# A Nanobody on Bacterial Acyl Carrier Protein, One Variant at a Time

Our target is acyl carrier protein from bacteria, a small helical protein that carries growing acyl chains during fatty acid synthesis. The binder is a nanobody, a single antibody domain with three variable loops, CDR1 to CDR3. Everything here, complexes and binding effects alike, comes from computation; nothing has been measured at the bench.

Target sequence: MDRNEIFEKVKKVFVEEFELDGNQIKKESHIFEELGLDSLDSVDLIVALEKEFNFKIDRAKDGPVITQIRTIEDILNYIESKKQSL

Starting nanobody: QVQLQESGGGLVQAGGSLRLSCAASGSSLSNYAAGWYRQAPGKQREFVAISGRHIPLYAGSVKGRFTISRDNAKNTVYLQMNSLEPEDTAVYYCNVYDGRDEYWGQGTQVTVSA

The predicted pose of the binder on its target:
Amino acid sequence: MDRNEIFEKVKKVFVEEFELDGNQIKKESHIFEELGLDSLDSVDLIVALEKEFNFKIDRAKDGPVITQIRTIEDILNYIESKKQSL
Amino acid sequence: QVQLQESGGGLVQAGGSLRLSCAASGSSLSNYAAGWYRQAPGKQREFVAISGRHIPLYAGSVKGRFTISRDNAKNTVYLQMNSLEPEDTAVYYCNVYDGRDEYWGQGTQVTVSA
């Protein structure tokens, strides 16, 4: 799965989970300042990403990931790091 | 600024239950990620649970036994710990992330005896 395919799936999550306009979502978009999410939404986002990408995130190792994600690009980087065998 | 105060820790026999509370002051938790971490002696601090708006996340080792909840009117996050095992013995820390900074409480000791 290449990065553009990951981006389209991530965009789908944001559109469906948070009712955003897909045309407003760019790789450089800030999820809090530009897309209007708060840090509580980040938890729901992680759950939705697990479902979309059909893999289990290692929560013991990745528990603090929420504090590291600020942009769509950060999400893509995180997913790529977890899907290197997919 | 957010100040966090944990309570509810103590000594309990294996198989028992405890409920931890984390009362916040200085800011409302209504839109902030809030959760629990723990640290046993000689080990790294590890993730336990974090509350979402709809669905919480749990560490695999506590899933099904622990339940996180929040009461926004009381500005408080809870961790209900059931079926406790000696391996759950640790200092439990409340954590809040406001989208910019993390805030930590001083911790509450949970000790589970065989």

Residues are numbered sequentially along each chain, not by an antibody scheme.

In the predicted complex, all three loops meet the target. In CDR1, the binder's N31 packs against target D38, and its backbone bonds with S39 and L40; A33 sits on S39. In CDR2, R53 forms salt bridges with D38 and D41, H54 hydrogen-bonds to D44, and I50, I55 and L57 cover a greasy patch around V43, I46 and V47. In CDR3, Y97 reaches F32, S39, I66 and T67. So the surface offers acids, a greasy patch, and one basic residue, R59, at its edge.

Each variant below is built on the best design so far, which I call the template. Try guessing each result before you read it.

## S30→Y / Y97→H

The first variant changes CDR1 and CDR3. S30 only grazes target L40, while Y97 packs on F32, S39, I66 and T67 and bonds to S39 through its backbone. The variant comes out far behind in the prediction, and the template stays. No reliable placement emerges, so there are no new contacts to read. Histidine is smaller and more polar than tyrosine, which may suit this partly greasy pocket less well.

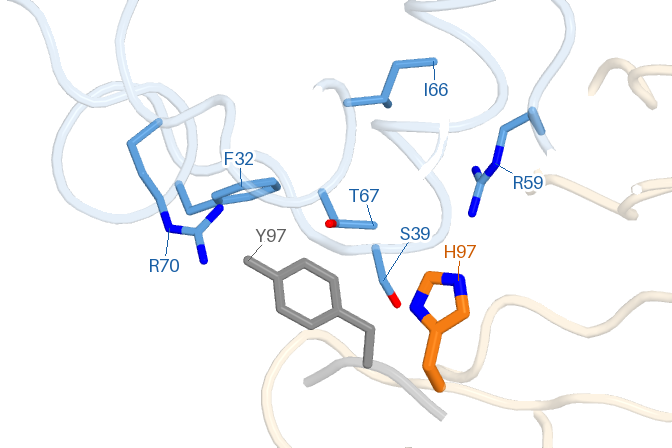
Close-up of Y97→H, with the old side chain in gray, the new one in orange, and target residues including F32, S39, I66 and T67 in blue. Only one of the repeated predictions is pictured each time, with dashes for its possible hydrogen bonds; the text follows the consensus of the predictions, so the two can differ.

## R53→K / Y58→K

Now two lysines enter CDR2. R53 holds salt bridges with D38 and D41, packs on L40, and bonds to D44 through its backbone; Y58 makes only slight contact with R59. Predicted affinity is much lower, and neither change is kept. The model settles on no clear pose. K53 keeps the positive charge, but K58 puts another one near target R59, a plausible source of repulsion.

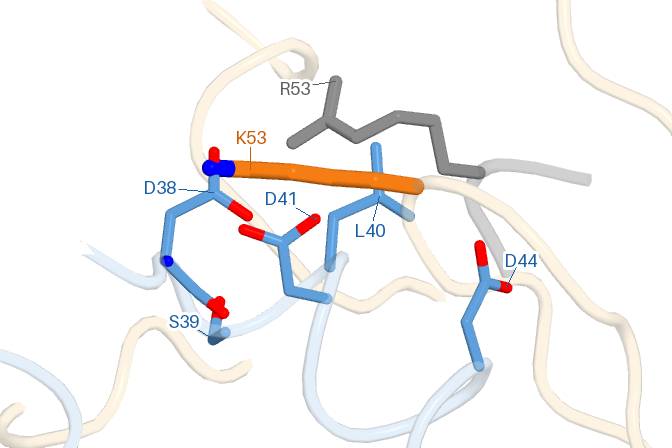
R53→K laid onto the earlier design's pose, near D38, L40, D41 and D44.

## G52→A / L57→M

Both changes are modest in size. G52 lightly touches L40, V43 and D44, and L57 packs on V43, I46, V47 and R59. Even so, this variant is predicted to bind far worse, and the template is unchanged. The interface cannot be placed with confidence. Methionine is about as greasy as leucine, so the lost contacts alone don't explain the size of the drop.

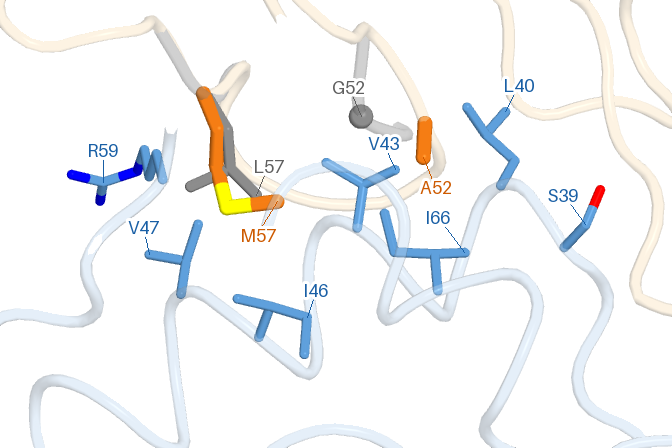
G52→A and L57→M laid onto the earlier design's pose, near L40, V43, I46, V47 and R59.

## A33→E / G52→W

A33 packs on S39 and bonds to it through its backbone. G52 again lies lightly against L40, V43 and D44. With glutamate and tryptophan in their places, predicted binding is sharply reduced, and the template holds. The computed pose is too uncertain to interpret. Tryptophan is the largest side chain and glycine has none, so crowding at 52 is a reasonable suspicion.

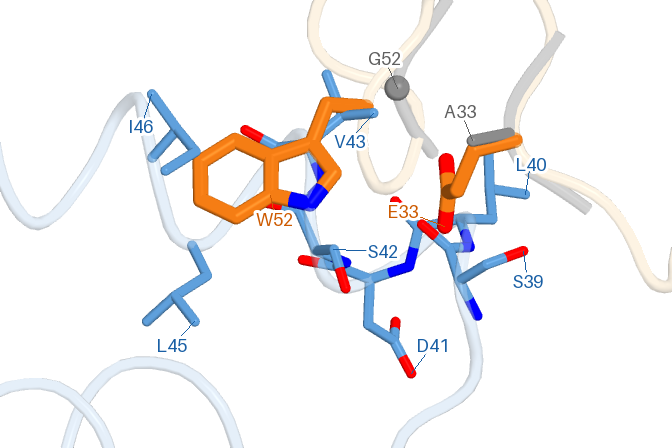
A33→E and G52→W laid onto the earlier design's pose, near S39, L40 and V43.

## N31→E / G99→L

N31 packs on D38, and its backbone bonds with S39 and L40. G99, in CDR3, brushes F32, S39 and R70. By the model, the variant is much less likely to bind, so both residues revert. It yields no dependable arrangement at the interface. Glutamate would bring a negative charge toward the negative D38, which probably doesn't help.

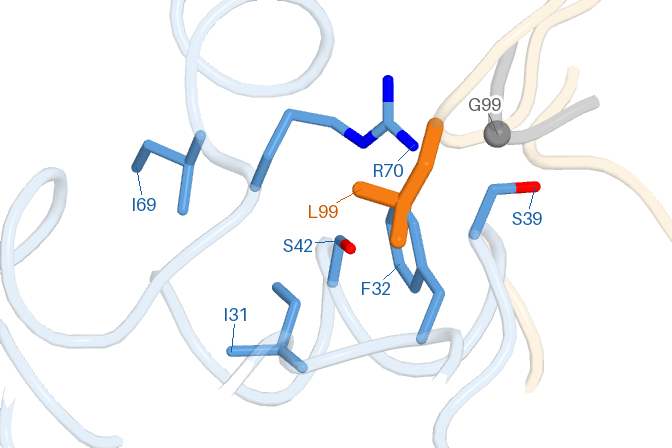
G99→L laid onto the earlier design's pose, near F32, S39 and R70.

## N31→D / G52→L

The same N31, beside D38, now becomes aspartate, and G52, beside L40, V43 and D44, becomes leucine. The variant falls behind in the prediction, plainly though not drastically, and the template remains. Once more the model commits to no pose. An acid near D38 again invites repulsion, but leucine at 52 may share the blame.

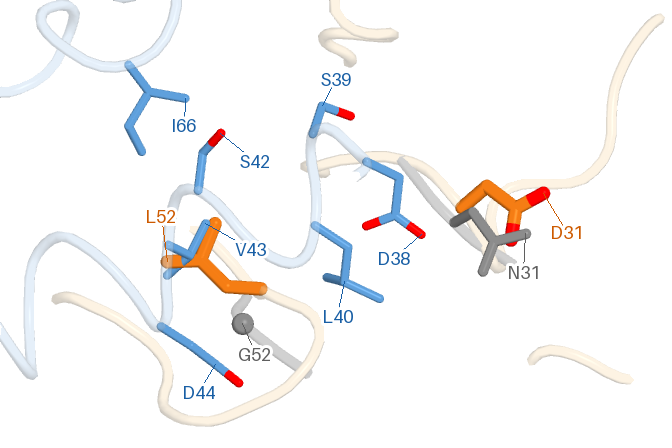
N31→D and G52→L laid onto the earlier design's pose, near D38, L40, V43 and D44.

## N31→K / L57→E

Here N31, still against D38, S39 and L40, becomes lysine. L57, packed on V43, I46, V47 and R59, becomes glutamate. This variant comes out ahead in the prediction, by a clear margin, and both changes carry forward into a new template.

K31 keeps all of N31's listed contacts. E57 gives up its greasy packing for a salt bridge with R59, despite lying near the like-charged E50. I50 now packs on R59 too, while Y97 loses F32. Matching charges to the target's is the likely theme, though the two changes are never separated.

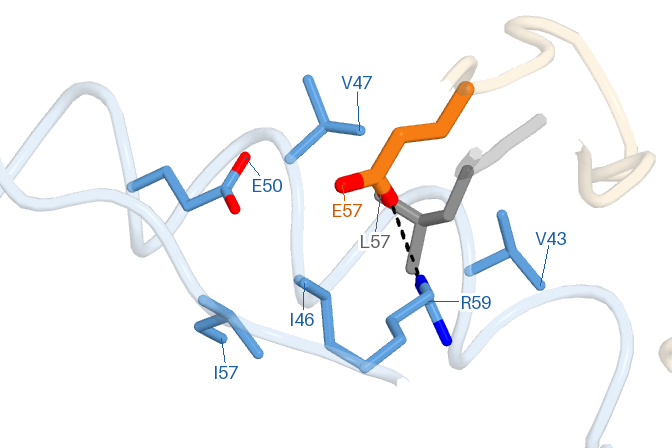
Close-up of L57→E, near V43, I46, V47, E50 and R59.

## H54→D / G99→R

In the new template, H54 bonds to D44 through its backbone, and G99 still skims F32, S39 and R70. Predicted affinity is lower with this pair, again plainly, so the template stands. R99 does gain packing on F32 and a backbone bond to S39, and Y37 reaches A60. But K31 loses its contacts with D38, S39 and L40. D54 also sits close to D44, where two negative charges should repel.

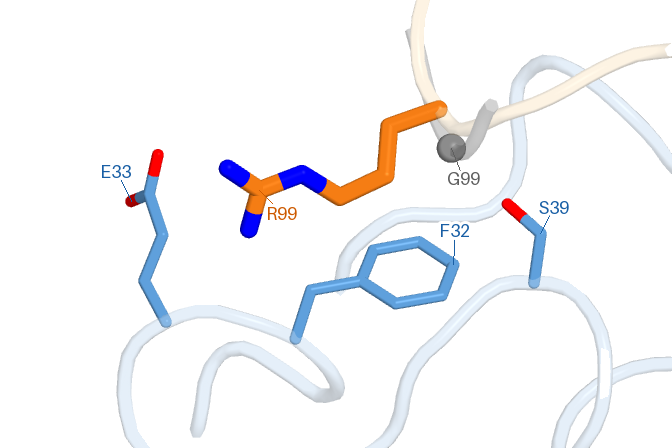
Close-up of G99→R, near F32, E33 and S39.

## D98→E / R100→L

Two more CDR3 residues change. D98 has a faint contact with S39, and R100 has one with R70. The variant is predicted to bind far worse, and neither change stays. L100 now packs on R70, but E98 has no steady partner on the target, and K31 again loses D38, S39 and L40. That loss may matter more than the gain, although the contacts don't show why CDR3 changes would cause it.

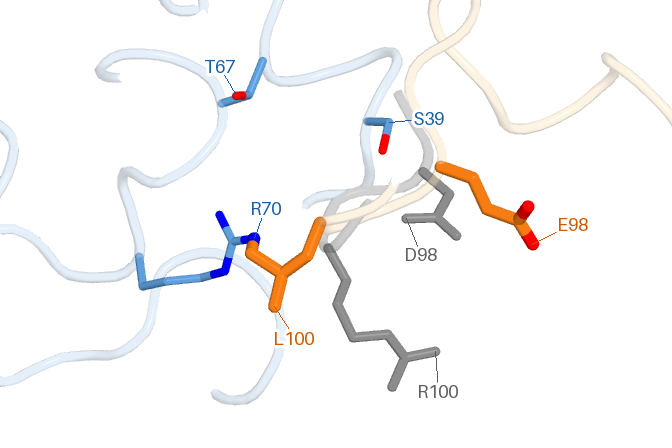
Close-up of D98→E and R100→L, near S39, T67 and R70.

## Y97→W / R100→L

In this template Y97 packs on S39 and T67, and its side chain hydrogen-bonds to the backbone of T67 and to R70; its own backbone bonds to S39. R100 is lightly in touch with R70. With both changed, predicted binding is greatly reduced, and the template is kept. The modelled pose is not trustworthy enough to assign contacts. Tryptophan cannot reproduce tyrosine's hydroxyl, but the pair leaves open which change does the harm.

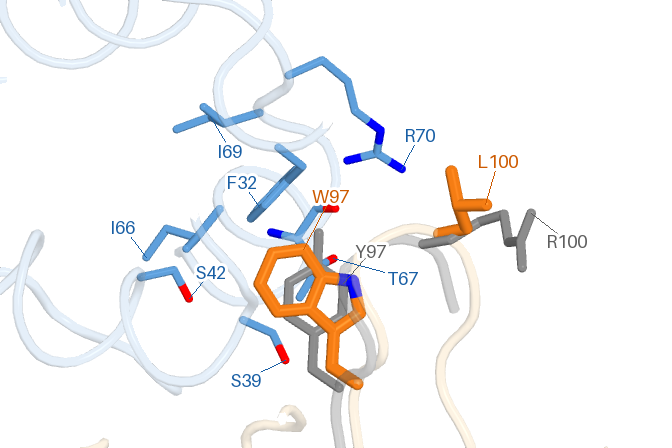
Close-up of Y97→W and R100→L, near F32, S39, T67 and R70.

## G52→A / E57→K

G52 keeps its light touch on L40, V43 and D44, while E57 holds the salt bridge with R59. The variant lands far behind in the prediction, and the template survives. No settled pose appears. Lysine at 57 would set positive against positive at R59, a likely penalty on top of whatever alanine does at 52.

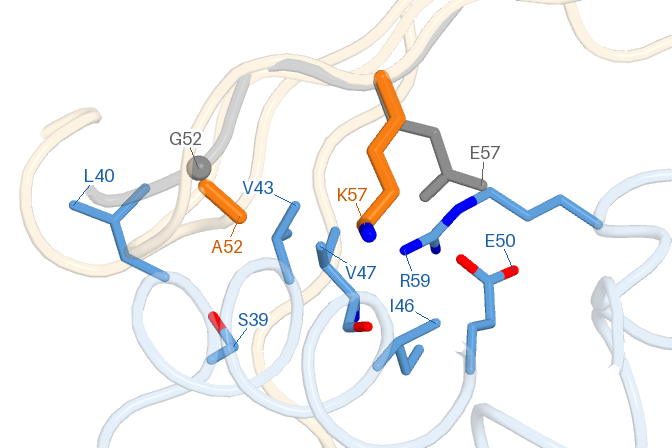
G52→A and E57→K laid onto the earlier design's pose, near V43, V47, E50 and R59.

## R53→Q / Y97→V

R53 bridges D38 and D41 and packs on L40; Y97 holds S39, T67 and R70. Replacing both makes the variant much less likely to bind, by the model, and both originals stay. The prediction offers no firm placement. Glutamine is polar but uncharged, so it cannot form R53's salt bridges.

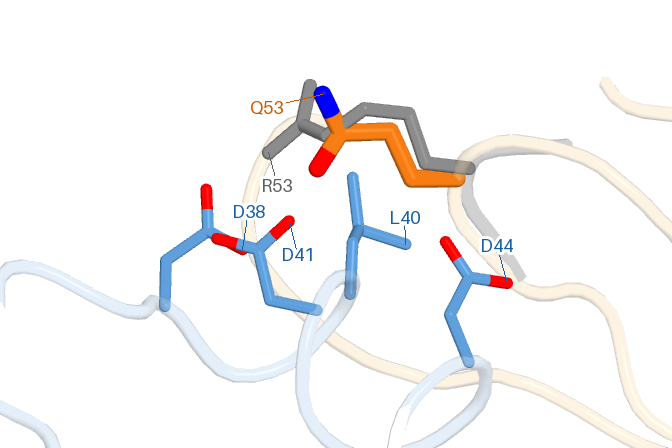
Close-up of R53→Q, near D38, L40, D41 and D44.

## G52→L / E57→Q

Again G52 lies near L40, V43 and D44, and E57 pairs with R59. Predicted affinity falls a long way, and the template is retained. The contacts cannot be read reliably. Glutamine resembles glutamate in size but lacks its charge, so the salt bridge with R59 cannot form.

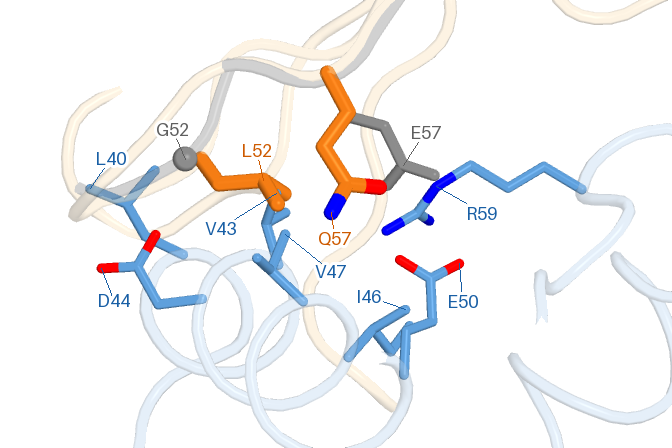
G52→L and E57→Q laid onto the earlier design's pose, near L40, V43, D44 and R59.

## Y97→H / E102→Y

Histidine returns at Y97, which contacts S39, T67 and R70. E102, which packs on T67 in the starting complex, becomes tyrosine. The variant is predicted to bind far worse, and neither change is adopted. The model finds no convincing pose. The smaller ring at 97 may again fill the site poorly, though the change at 102 clouds the reading.

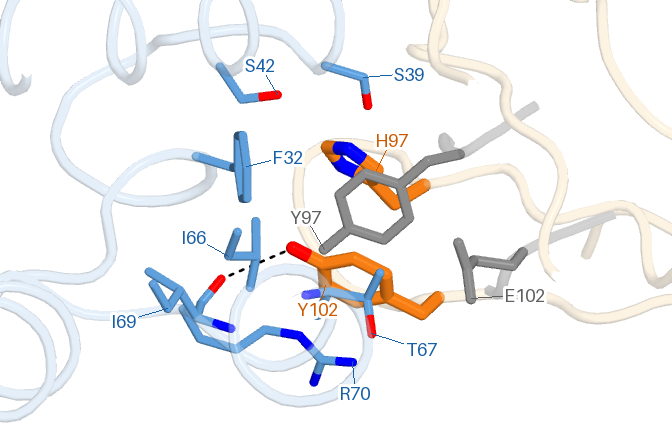
Close-up of Y97→H and E102→Y, near F32, S39, T67 and R70.

## A33→L / I50→W

A33 rests on S39, and I50 packs on V43 and R59. Both gain bulk here. Predicted binding is much reduced, and the template does not move. No confident complex results. The contacts I50 makes are partly greasy, so size rather than polarity is the likelier problem.

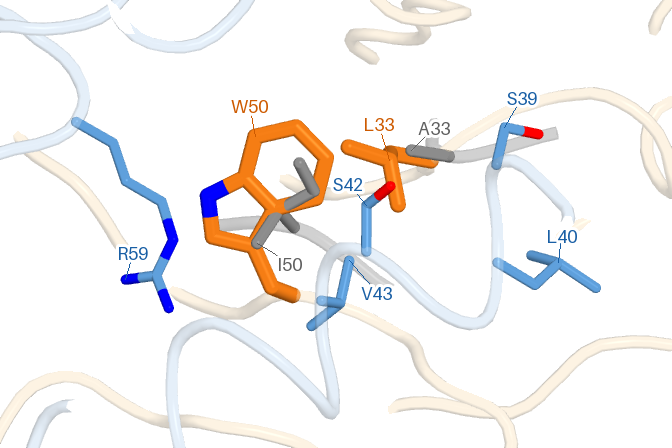
Close-up of A33→L and I50→W, near S39, L40, V43 and R59.

## I55→V / Y97→W

I55 bonds to D44 through its backbone, and Y97 has its packing and hydrogen bonds with S39, T67 and R70. The variant is predicted to bind better, clearly so, and both changes join the template.

V55 makes only light contact with V43, D44 and V47. W97 gives up the side-chain bonds to T67 and R70, keeps the backbone bond to S39, and packs on F32, S39 and T67. Y37 also picks up A60. Tryptophan's broad aromatic surface suits F32, a plausible reason for the gain, but valine's share is unknown.

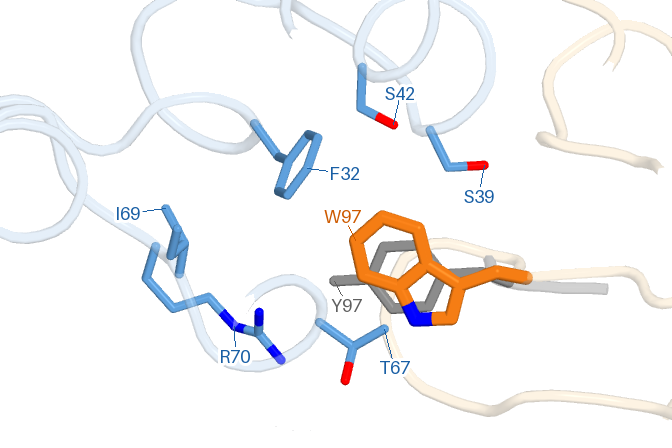
Close-up of Y97→W, near F32, S39, T67 and R70.

## The final design

This last template is the best design overall, and it ranks far ahead of the starting one in the prediction. It carries N31→K, L57→E, I55→V and Y97→W. The model's confidence in its interface is only moderate.

Final nanobody: QVQLQESGGGLVQAGGSLRLSCAASGSSLSKYAAGWYRQAPGKQREFVAISGRHVPEYAGSVKGRFTISRDNAKNTVYLQMNSLEPEDTAVYYCNVWDGRDEYWGQGTQVTVSA

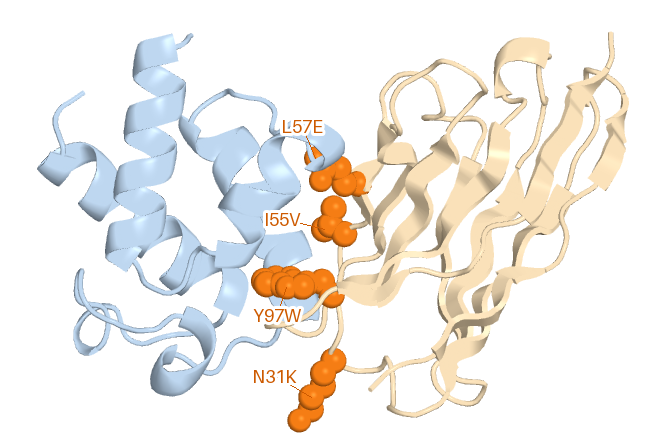
The whole final complex, with the target in pale blue, the binder in pale orange, and the side chains that differ from the start as orange spheres.

## What this target wants from a binder

The predictions favor a binder that answers the target's charges. Beside D38, position 31 does best as lysine, while both acids tried there fall behind. R53 faces D38 and D41; neither lysine nor glutamine succeeds in its place, so arginine is the safe choice. Near R59, glutamate at 57 is favored, and the lysine and glutamine variants fail. Every one of these changes came with a partner, so the lessons are likely rather than proven.

Position 97 wants a large aromatic side chain against F32, S39 and T67. Tryptophan appears in the best design, yet fails alongside R100→L; histidine and valine also fail in their pairings. Keeping R100 looks prudent, since both variants that lose it drop sharply.

Small residues deserve respect. Alanine, leucine and tryptophan at G52 all lose ground, as do larger residues at A33 and G99, always in combination. I50 is best left to cover V43 and R59, and H54, beside D44, should not become an acid.

So the predictions favor positive charge toward D38 and D41, negative charge toward R59, a broad aromatic near F32, and little added bulk where the loops run close to the target.